# Fitting an antibody to a Crossiella phage tail assembly protein

The surface this antibody covers is mostly helical, with a hydrophobic patch beside a run of charged and polar side chains that trails into a loop. It belongs to a phage tail assembly protein from an unclassified Crossiella. All structures and binding effects described here are computed, not measured in a lab.

Target sequence: MTSFTLADLHAEMERQFGDFTYTTEAGPVRLRAVLRLPEADRSKVEQLLSSLDGSTTRTTNDTMAVMRHVLCLCADQPDRLFTELDAQPEAAALVLVLFQRWAEHTQPGEASRSAS

Starting antibody Fv: VH: EVQLQQSGPELVQPGASVKISCKTSGYSSILDIFHWVKQSHGKSLEWIGGIFLLLKLASYKQSFKDKATLTVDKSSSTAYMELNSLTSEDSAVYYCATKRLLYWGQGTLVTVSA VL: DILLTQSPAILSVSPGERVSFSCRASQSVSNELHWFQQRINGSPRLLIEYANRLVSGIPSRFSGSGSGTDFTLTINSVESEDIADYYCQQAFTTPYTFGSGTKLEIK

This is the structural model for those sequences.
């Protein structure tokens, strides 16, 4: 058989739209690429990201709330993620760092990916 | 076609400032970080810093913190790096790059006359 | 800062030969080690990201391996257009750093 299957589609999706994995003491948390989210969640993430775009008048707390909301929608285990981060006195800075890493590492790639 | 087009070469005197532009076409993402990289003649590449477009938040290697200023103009899809108080040690090719260093500009040669 | 040490500084090989480039990090960078080619007068060109993931459009003769502190870029059959400098780069932590480079020469 030479037909392309659903499993083949999933493998290709994994190669093109990689997720970012953050490992907590309670186990891994997968931060999904935006395109891999269910449509309703994807639409909300896009709305939240647009609300940050171009604004310099938002307070630090407002910006942090938006970033946390985006990470919550992207995470497969949001409670696990925030239980670890919010235990840290530097939680706000850690959220910012994690958000930037998620944003840079989950954009669609043009790379061919292989397991090794 | 993705292109990062940088401004042309600069020949300047010591103590001057220069502002290098990097215009993006064929690609746009508010989640990108625009990185800037220095390469002195015959030497390796040195990361200067990056600017996160969504938040317009710049970060710098410590040695460049007082040397470089990164800005962005989203309406023109152009990133900028300003280098101040130039010395001969700043003579180099400067690159912009984005999407995890996949797309690179052609480089801008800065020559500080001795 | 994470120091990346590349060896050797110069590789001189004949067309068709297999060649390997070494990069060692002063501390673990997990899999966030990337490889670049730079031809004379050219911009850096990303070959391999995340240690072993071939970038789209890069010839399959290029491959990467390693994790943690020891990484290898391999060209399994060198071609004349591969004459260039090769750099490793880590993106595990800021400041991002590059290795000193390895020059590939073709006889």
């Amino acid at each position: 058989m030479t037909s392309f299957t659903l499993a083949d589609l999933h493998a290709e999706m994994e190669r093109q739209f990689g997720d970012f994995t953050y490992t907590t003491e309670a186990g891994p948390v997968r931060l999904r690429a935006v395109l891999r989210l269910p449509e309703a969640d994807r639409s909300k993430v896009e709305q939240l990201l647009s609300s940050l775009d171009g604004s310099t008048t938002r307070t630090t707390n407002d910006t942090m709330a938006v970033m946390r909301h985006v990470l919550c929608l992207c995470a497969d285990q949001p409670d696990r993620l925030f239980t670890e981060l919010d235990a840290q006195p530097e939680a706000a800075a850690l959220v910012l760092v994690l958000f930037q890493r998620w944003a840079e590492h989950t954009q669609p790639g043009e790379a061919s990916r292989s397991a090794s | 076609e993705v292109q990062l087009q940088q401004s042309g070469p600069e020949l300047v005197q010591p103590g001057a400032s220069v502002k290098i532009s990097c215009k993006t076409s064929g690609y746009s993402s508010i989640l990108d970080i625009f990185h800037w990289v220095k390469q002195s003649h015959g030497k390796s590449l040195e990361w200067i810093g990056g600017i996160f477009l969504l938040l317009k938040l710049a970060s710098y290697k410590q040695s460049f913190k007082d040397k470089a200023t990164l800005t962005v103009d989203k309406s023109s899809s152009t990133a900028y790096m300003e280098l101040n108080s130039l010395t001969s040690e700043d003579s180099a090719v400067y690159y912009c790059a984005t999407k995890r260093l996949l797309y690179w500009g052609q480089g801008t040669l800065v020559t500080v006359s001795a | 800062d994470i120091l990346l040490t590349q060896s050797p500084a110069i590789l001189s090989v004949s067309p068709g030969e297999r060649v390997s480039f070494s990069c060692r990090a002063s501390q673990s960078v997990s899999n966030e080690l990337h490889w670049f080619q730079q031809r004379i007068n050219g911009s850096p060109r990303l070959l391999i990201e995340y240690a072993n993931r071939l970038v789209s459009g890069i010839p399959s003769r290029f491959s990467g391996s390693g994790s943690g502190t020891d990484f290898t870029l391999t060209i399994n059959s060198v071609e004349s257009e591969d004459i260039a400098d090769y750099y490793c780069q880590q993106a595990f932590t800021t400041p991002y750093t590059f290795g000193s480079g390895t020059k590939l020469e073709i006889k």

Residues are numbered sequentially along each chain, not by an antibody scheme. At the start, heavy-chain loops CDR-H1 and CDR-H2 cover the target's L49, L52, L96, F99 and A103. CDR-H3 follows the target from E104 to E110, while the light chain meets target R101, H105 and E110.

## 1. Light-chain F92Y

Light-chain F92Y leaves predicted affinity about the same and is not kept. This CDR-L3 residue hydrogen bonds to target R101 through its backbone, which works with or without a hydroxyl on the ring.

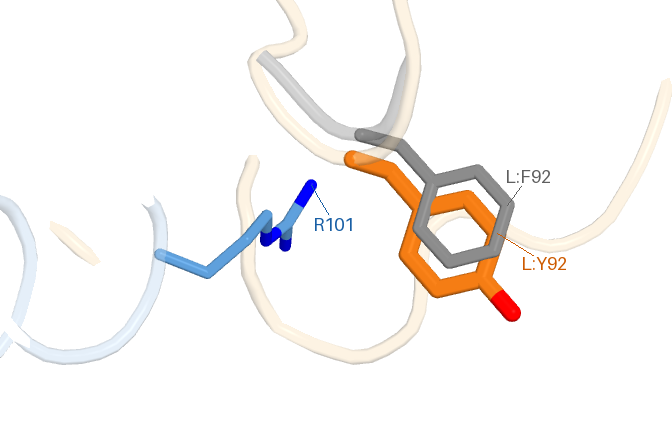
Light-chain F92Y beside target R101, with the old side chain gray, the new one orange and the target blue. Throughout, dashed lines are the polar contacts of just the one model drawn; only those that persist from model to model count as bonds in the text.

## 2. Light-chain Y96K

Light-chain Y96K is predicted to boost binding. The CDR-L3 tyrosine only grazes target E104, whereas lysine forms a salt bridge with it. Pairing opposite charges is a likely source of the gain, and this variant becomes the best design so far.

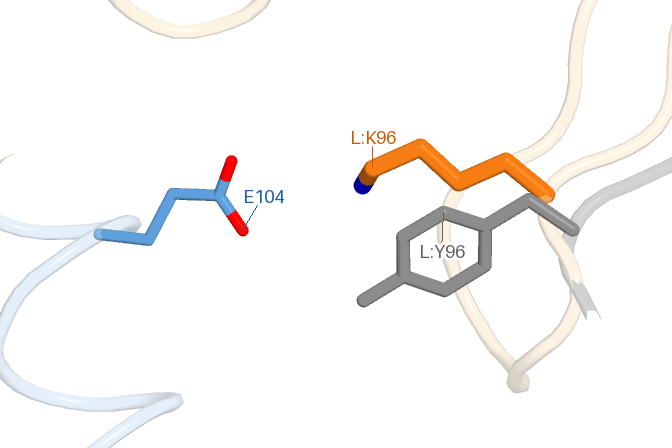
Light-chain Y96K beside target E104.

## 3. Heavy-chain L54R

The heavy-chain L54R variant is predicted to bind worse. In CDR-H2, leucine rests against target L52, D53 and F99. Arginine trades that packing for a salt bridge to D53, and neighboring heavy-chain leucines pick up contacts. These apparently cannot replace a nonpolar side chain on a largely greasy patch, so leucine stays.

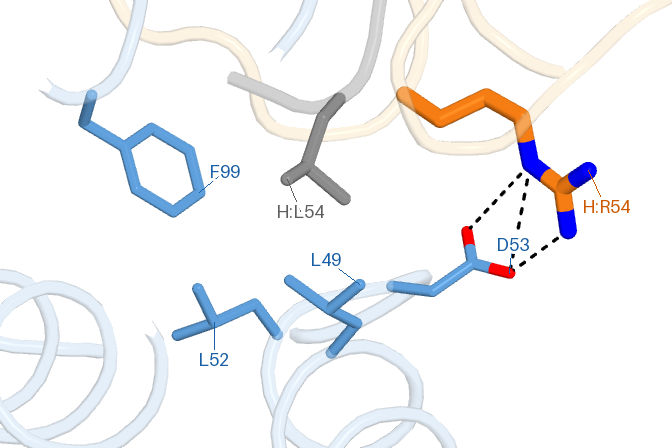
Heavy-chain L54R with target L49, L52, D53 and F99.

## 4. Heavy-chain L55A

Heavy-chain L55A is computed to be unfavorable and is dropped. This CDR-H2 leucine lightly brushes target L52, T63, M67 and L96, and alanine no longer reaches L52. Hydrogen bonds also vanish between heavy-chain H35 and target E104, and between light-chain Y50 and target H105. The leucine's bulk may help seat the wider interface.

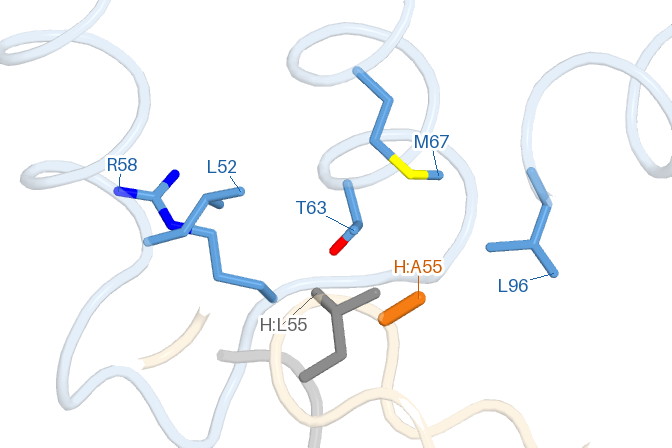
Heavy-chain L55A with target L52, T63, M67 and L96.

## 5. Heavy-chain L31I

With heavy-chain L31I, predicted affinity decreases sharply. The CDR-H1 leucine nestles among target L49, W102, A103 and Q107, but isoleucine meets F99 instead. The antibody shifts, and heavy-chain I33 and H35 lose their hold on target E104. Isoleucine branches closer to the backbone, a shape that probably fits this pocket poorly. Leucine is retained.

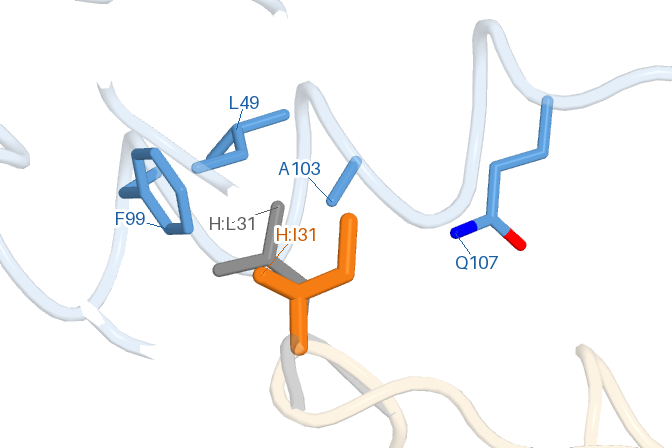
Heavy-chain L31I with target L49, F99, A103 and Q107, the old binder laid onto the new pose.

## 6. Heavy-chain R100D

Heavy-chain R100D is predicted to bind far worse and is discarded. The CDR-H3 arginine lies against target E104 and hydrogen bonds to the backbone of E104 and Q107. With aspartate, the antibody cannot be placed reliably, so its contacts are unknown. A short acid cannot donate hydrogen bonds as arginine does, and may be repelled by E104.

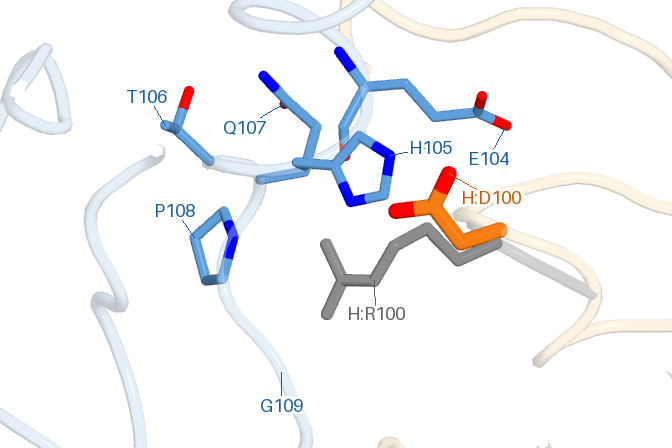
Heavy-chain R100D laid onto the earlier design's pose, with target E104 through G109.

## 7. Light-chain A91S

Light-chain A91S outperforms the best design so far in silico and is carried forward. Both alanine and serine at this CDR-L3 position only skim target R101 and H105, and light-chain E32 loses its contacts with H105. The contacts do not explain the gain.

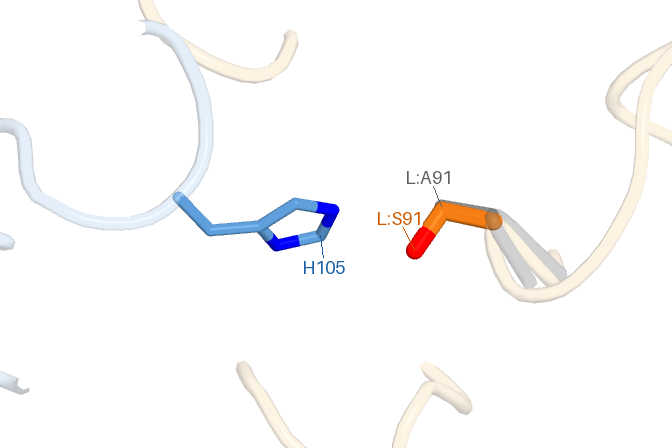
Light-chain A91S beside target H105.

## 8. Heavy-chain I30L

Heavy-chain I30L is computed to be roughly neutral, so isoleucine stays. In CDR-H1, isoleucine touches target L49 and D53. Leucine keeps only D53, while heavy-chain L55 settles against target L52, perhaps offsetting the loss.

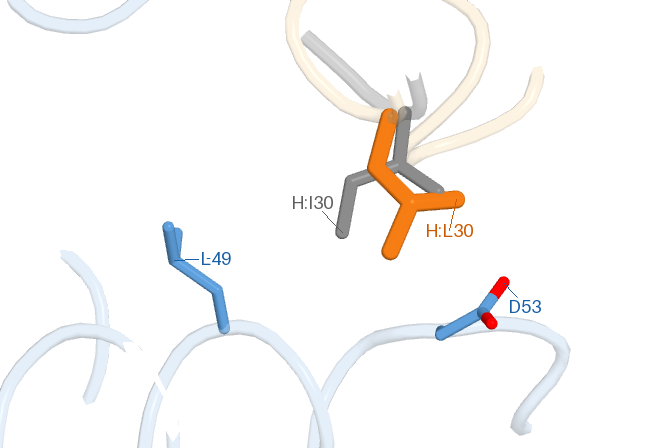
Heavy-chain I30L with target L49 and D53.

## 9. Heavy-chain F52M

Heavy-chain F52M is predicted to diminish binding and is set aside. The CDR-H2 phenylalanine lies across target F99, Q100 and A103, while methionine holds only F99. A flexible chain seems to cover this helix face less well than a flat ring.

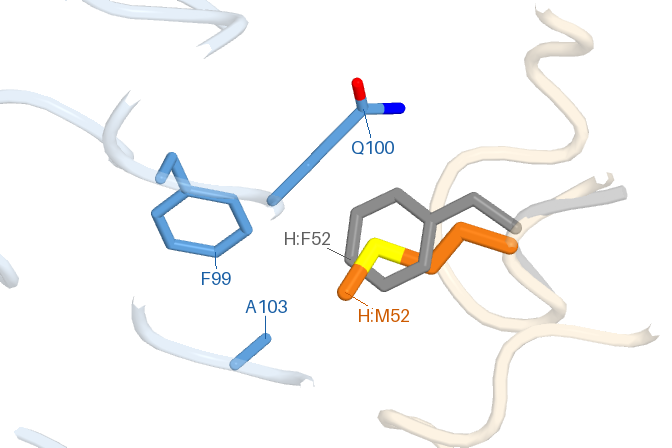
Heavy-chain F52M with target F99, Q100 and A103.

## 10. Heavy-chain K99R

Predicted affinity increases with heavy-chain K99R. In the best design so far, this CDR-H3 lysine makes only glancing contact with target P108 and E110. Arginine lies along target Q107 and P108 and hydrogen bonds to the P108 backbone. Heavy-chain R100 and L102 also gain contact with target H105 and G109, respectively. The broad guanidinium group probably suits this loop by offering both surface and hydrogen bond donors. The mutation is kept.

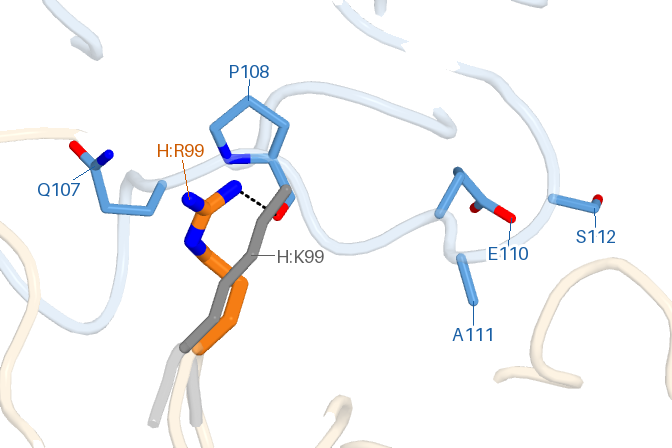
Heavy-chain K99R with target Q107, P108, E110, A111 and S112.

## 11. Heavy-chain L54I

Heavy-chain L54I makes little difference to predicted binding and is not adopted. Its contacts move from target L52, D53 and F99 to L49 and L52. Taken with the arginine variant, this suggests that hydrophobic character matters more here than exact shape.

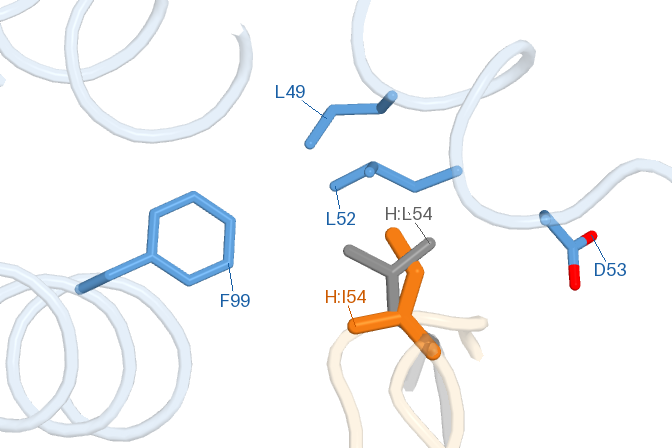
Heavy-chain L54I with target L49, L52, D53 and F99.

## 12. Light-chain S91L

Light-chain S91L is predicted to bind about as well, and serine stays. By now serine's backbone hydrogen bonds to target R101, which leucine merely brushes. Light-chain K96 loses its salt bridge to target E104 and sits near the like-charged R101, while light-chain E32 gains a hydrogen bond to target H105. These changes may cancel, and neither the serine hydroxyl nor that salt bridge appears indispensable.

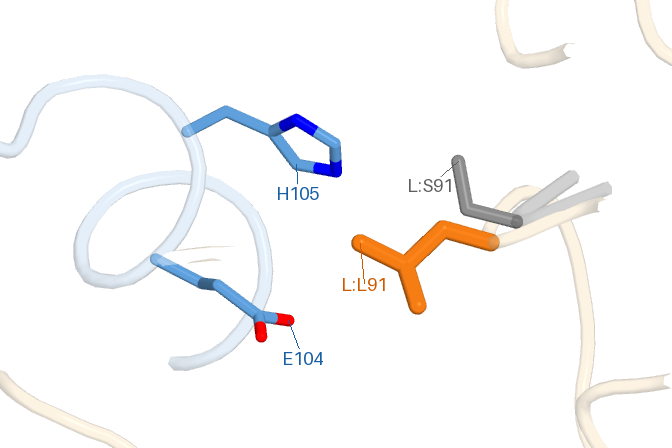
Light-chain S91L with target E104 and H105.

## 13. Heavy-chain R99S

Heavy-chain R99S underperforms in silico. Serine has no lasting contact with the target, so arginine's grip on Q107 and P108 disappears, along with the neighboring contacts that arrived with it. Reach seems to matter here, and arginine remains.

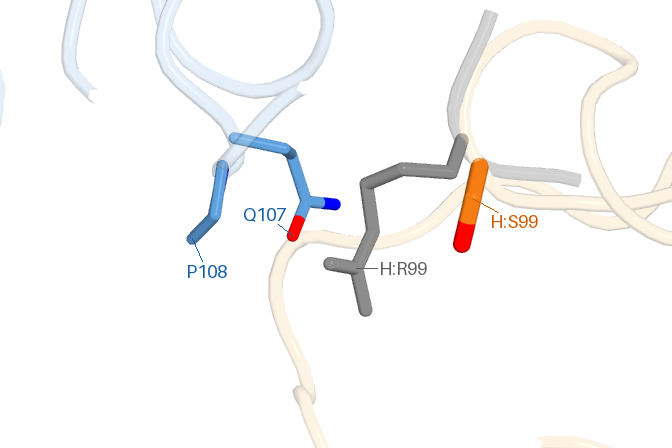
Heavy-chain R99S with target Q107 and P108.

## 14. Heavy-chain F52L

Predicted affinity decreases with heavy-chain F52L, which is not kept. Where phenylalanine covers target F99, Q100 and A103, leucine only grazes F99 and Q100. As with methionine, being hydrophobic is apparently not enough.

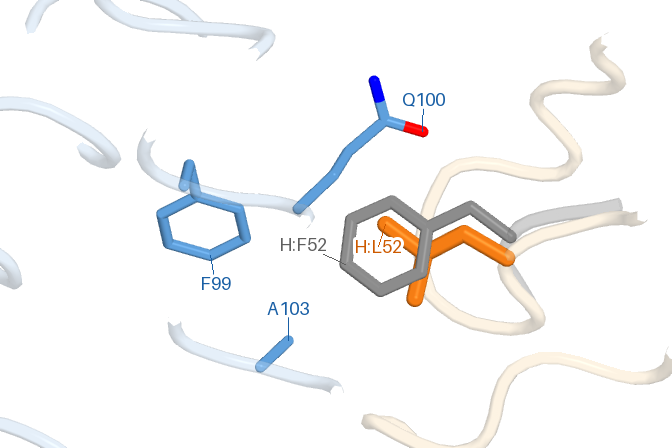
Heavy-chain F52L with target F99, Q100 and A103.

## 15. Heavy-chain F52Y

Heavy-chain F52Y is computed to be strongly unfavorable. Tyrosine keeps the ring, yet loses target F99 and Q100 and scarcely reaches A103. Its hydroxyl may lack room or a polar partner, forcing the ring off the helix. Phenylalanine stays.

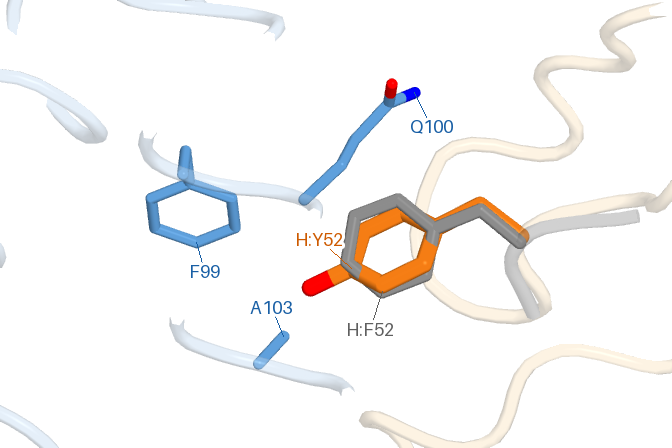
Heavy-chain F52Y with target F99, Q100 and A103.

## 16. Light-chain R53K

With light-chain R53K, predicted affinity holds steady. The CDR-L2 arginine has only a marginal contact with target R15 and lysine has no consistent one, so little seems to be at stake. Arginine is retained.

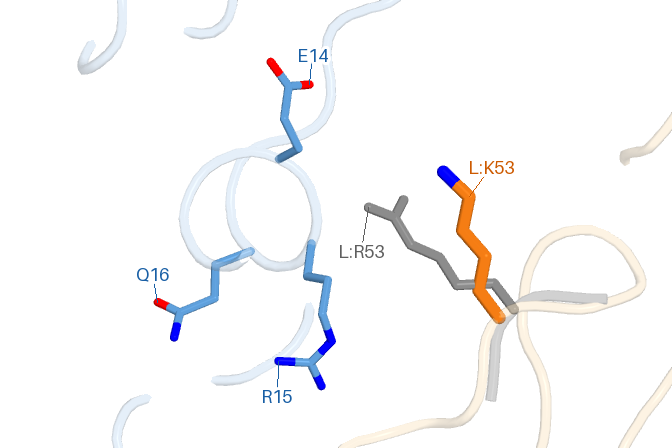
Light-chain R53K with target E14, R15 and Q16.

## 17. Heavy-chain Y27W

Heavy-chain Y27W performs on a par with the best design so far in silico and is left out. Although this CDR-H1 tyrosine hydrogen bonds to target Q107 in the starting design, it no longer engages the target reliably, and neither does tryptophan.

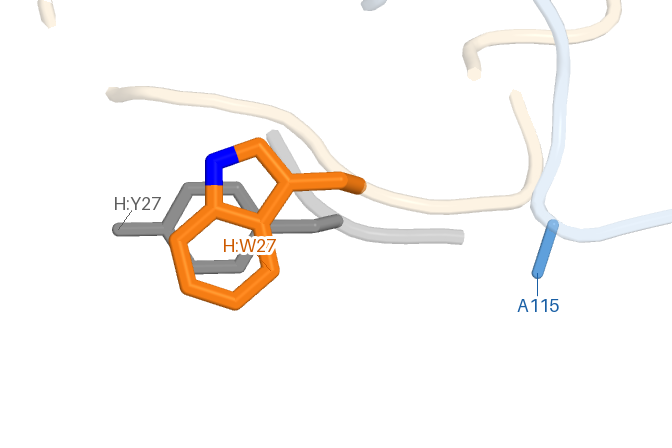
Heavy-chain Y27W with target A115.

## 18. Heavy-chain L57F

Heavy-chain L57F is predicted to bind worse, so leucine stays. This CDR-H2 leucine leans on target L96, and phenylalanine keeps that contact while adding Q100. The contacts do not account for the loss, though the larger ring may fit awkwardly.

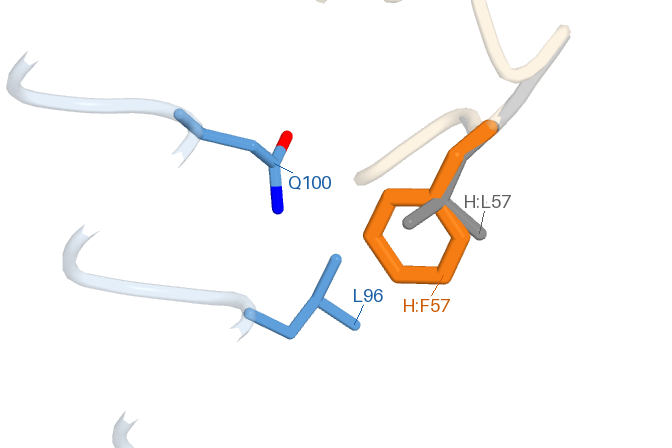
Heavy-chain L57F with target L96 and Q100.

## The final design

The best design overall is variant 10, which carries light-chain Y96K, light-chain A91S and heavy-chain K99R. It is predicted to bind far better than the start, and its interface is modelled with confidence.

Final sequence: VH: EVQLQQSGPELVQPGASVKISCKTSGYSSILDIFHWVKQSHGKSLEWIGGIFLLLKLASYKQSFKDKATLTVDKSSSTAYMELNSLTSEDSAVYYCATRRLLYWGQGTLVTVSA VL: DILLTQSPAILSVSPGERVSFSCRASQSVSNELHWFQQRINGSPRLLIEYANRLVSGIPSRFSGSGSGTDFTLTINSVESEDIADYYCQQSFTTPKTFGSGTKLEIK

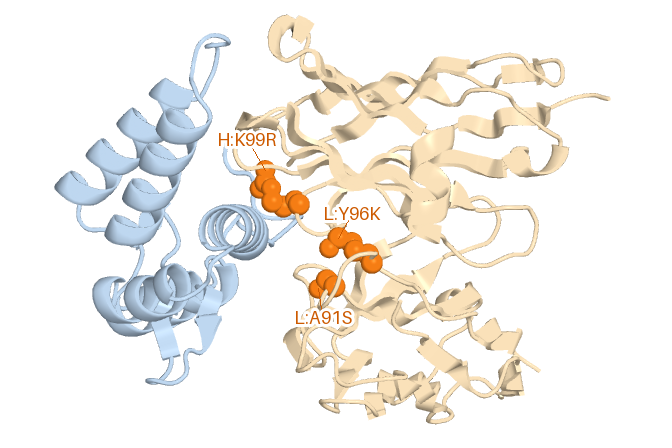
The final complex, with the target pale blue, the antibody pale orange and the side chains that differ from the start as orange spheres.

## What this target wants from a binder

On the hydrophobic patch, the predictions favor closely fitted nonpolar side chains. Heavy-chain L31 fills the pocket by target L49, W102 and A103, and heavy-chain F52 spans target F99, Q100 and A103. Leucine is preferred at heavy-chain 55 and 57, while heavy-chain 30 and 54 accept leucine or isoleucine.

Around target E104 and the following loop, they favor long, positively charged side chains: arginines at heavy-chain 99 and 100 to bond with the target's backbone, and lysine at light-chain 96 near E104. At light-chain 91, serine is favored over alanine for unclear reasons, and leucine does about as well as serine.

The changes most strongly disfavored are all in the heavy chain: isoleucine at 31, tyrosine at 52 and aspartate at 100. The predictions also argue against removing the ring at heavy-chain 52, shortening 55 or 99, enlarging 57, or trading the packing at 54 for a salt bridge.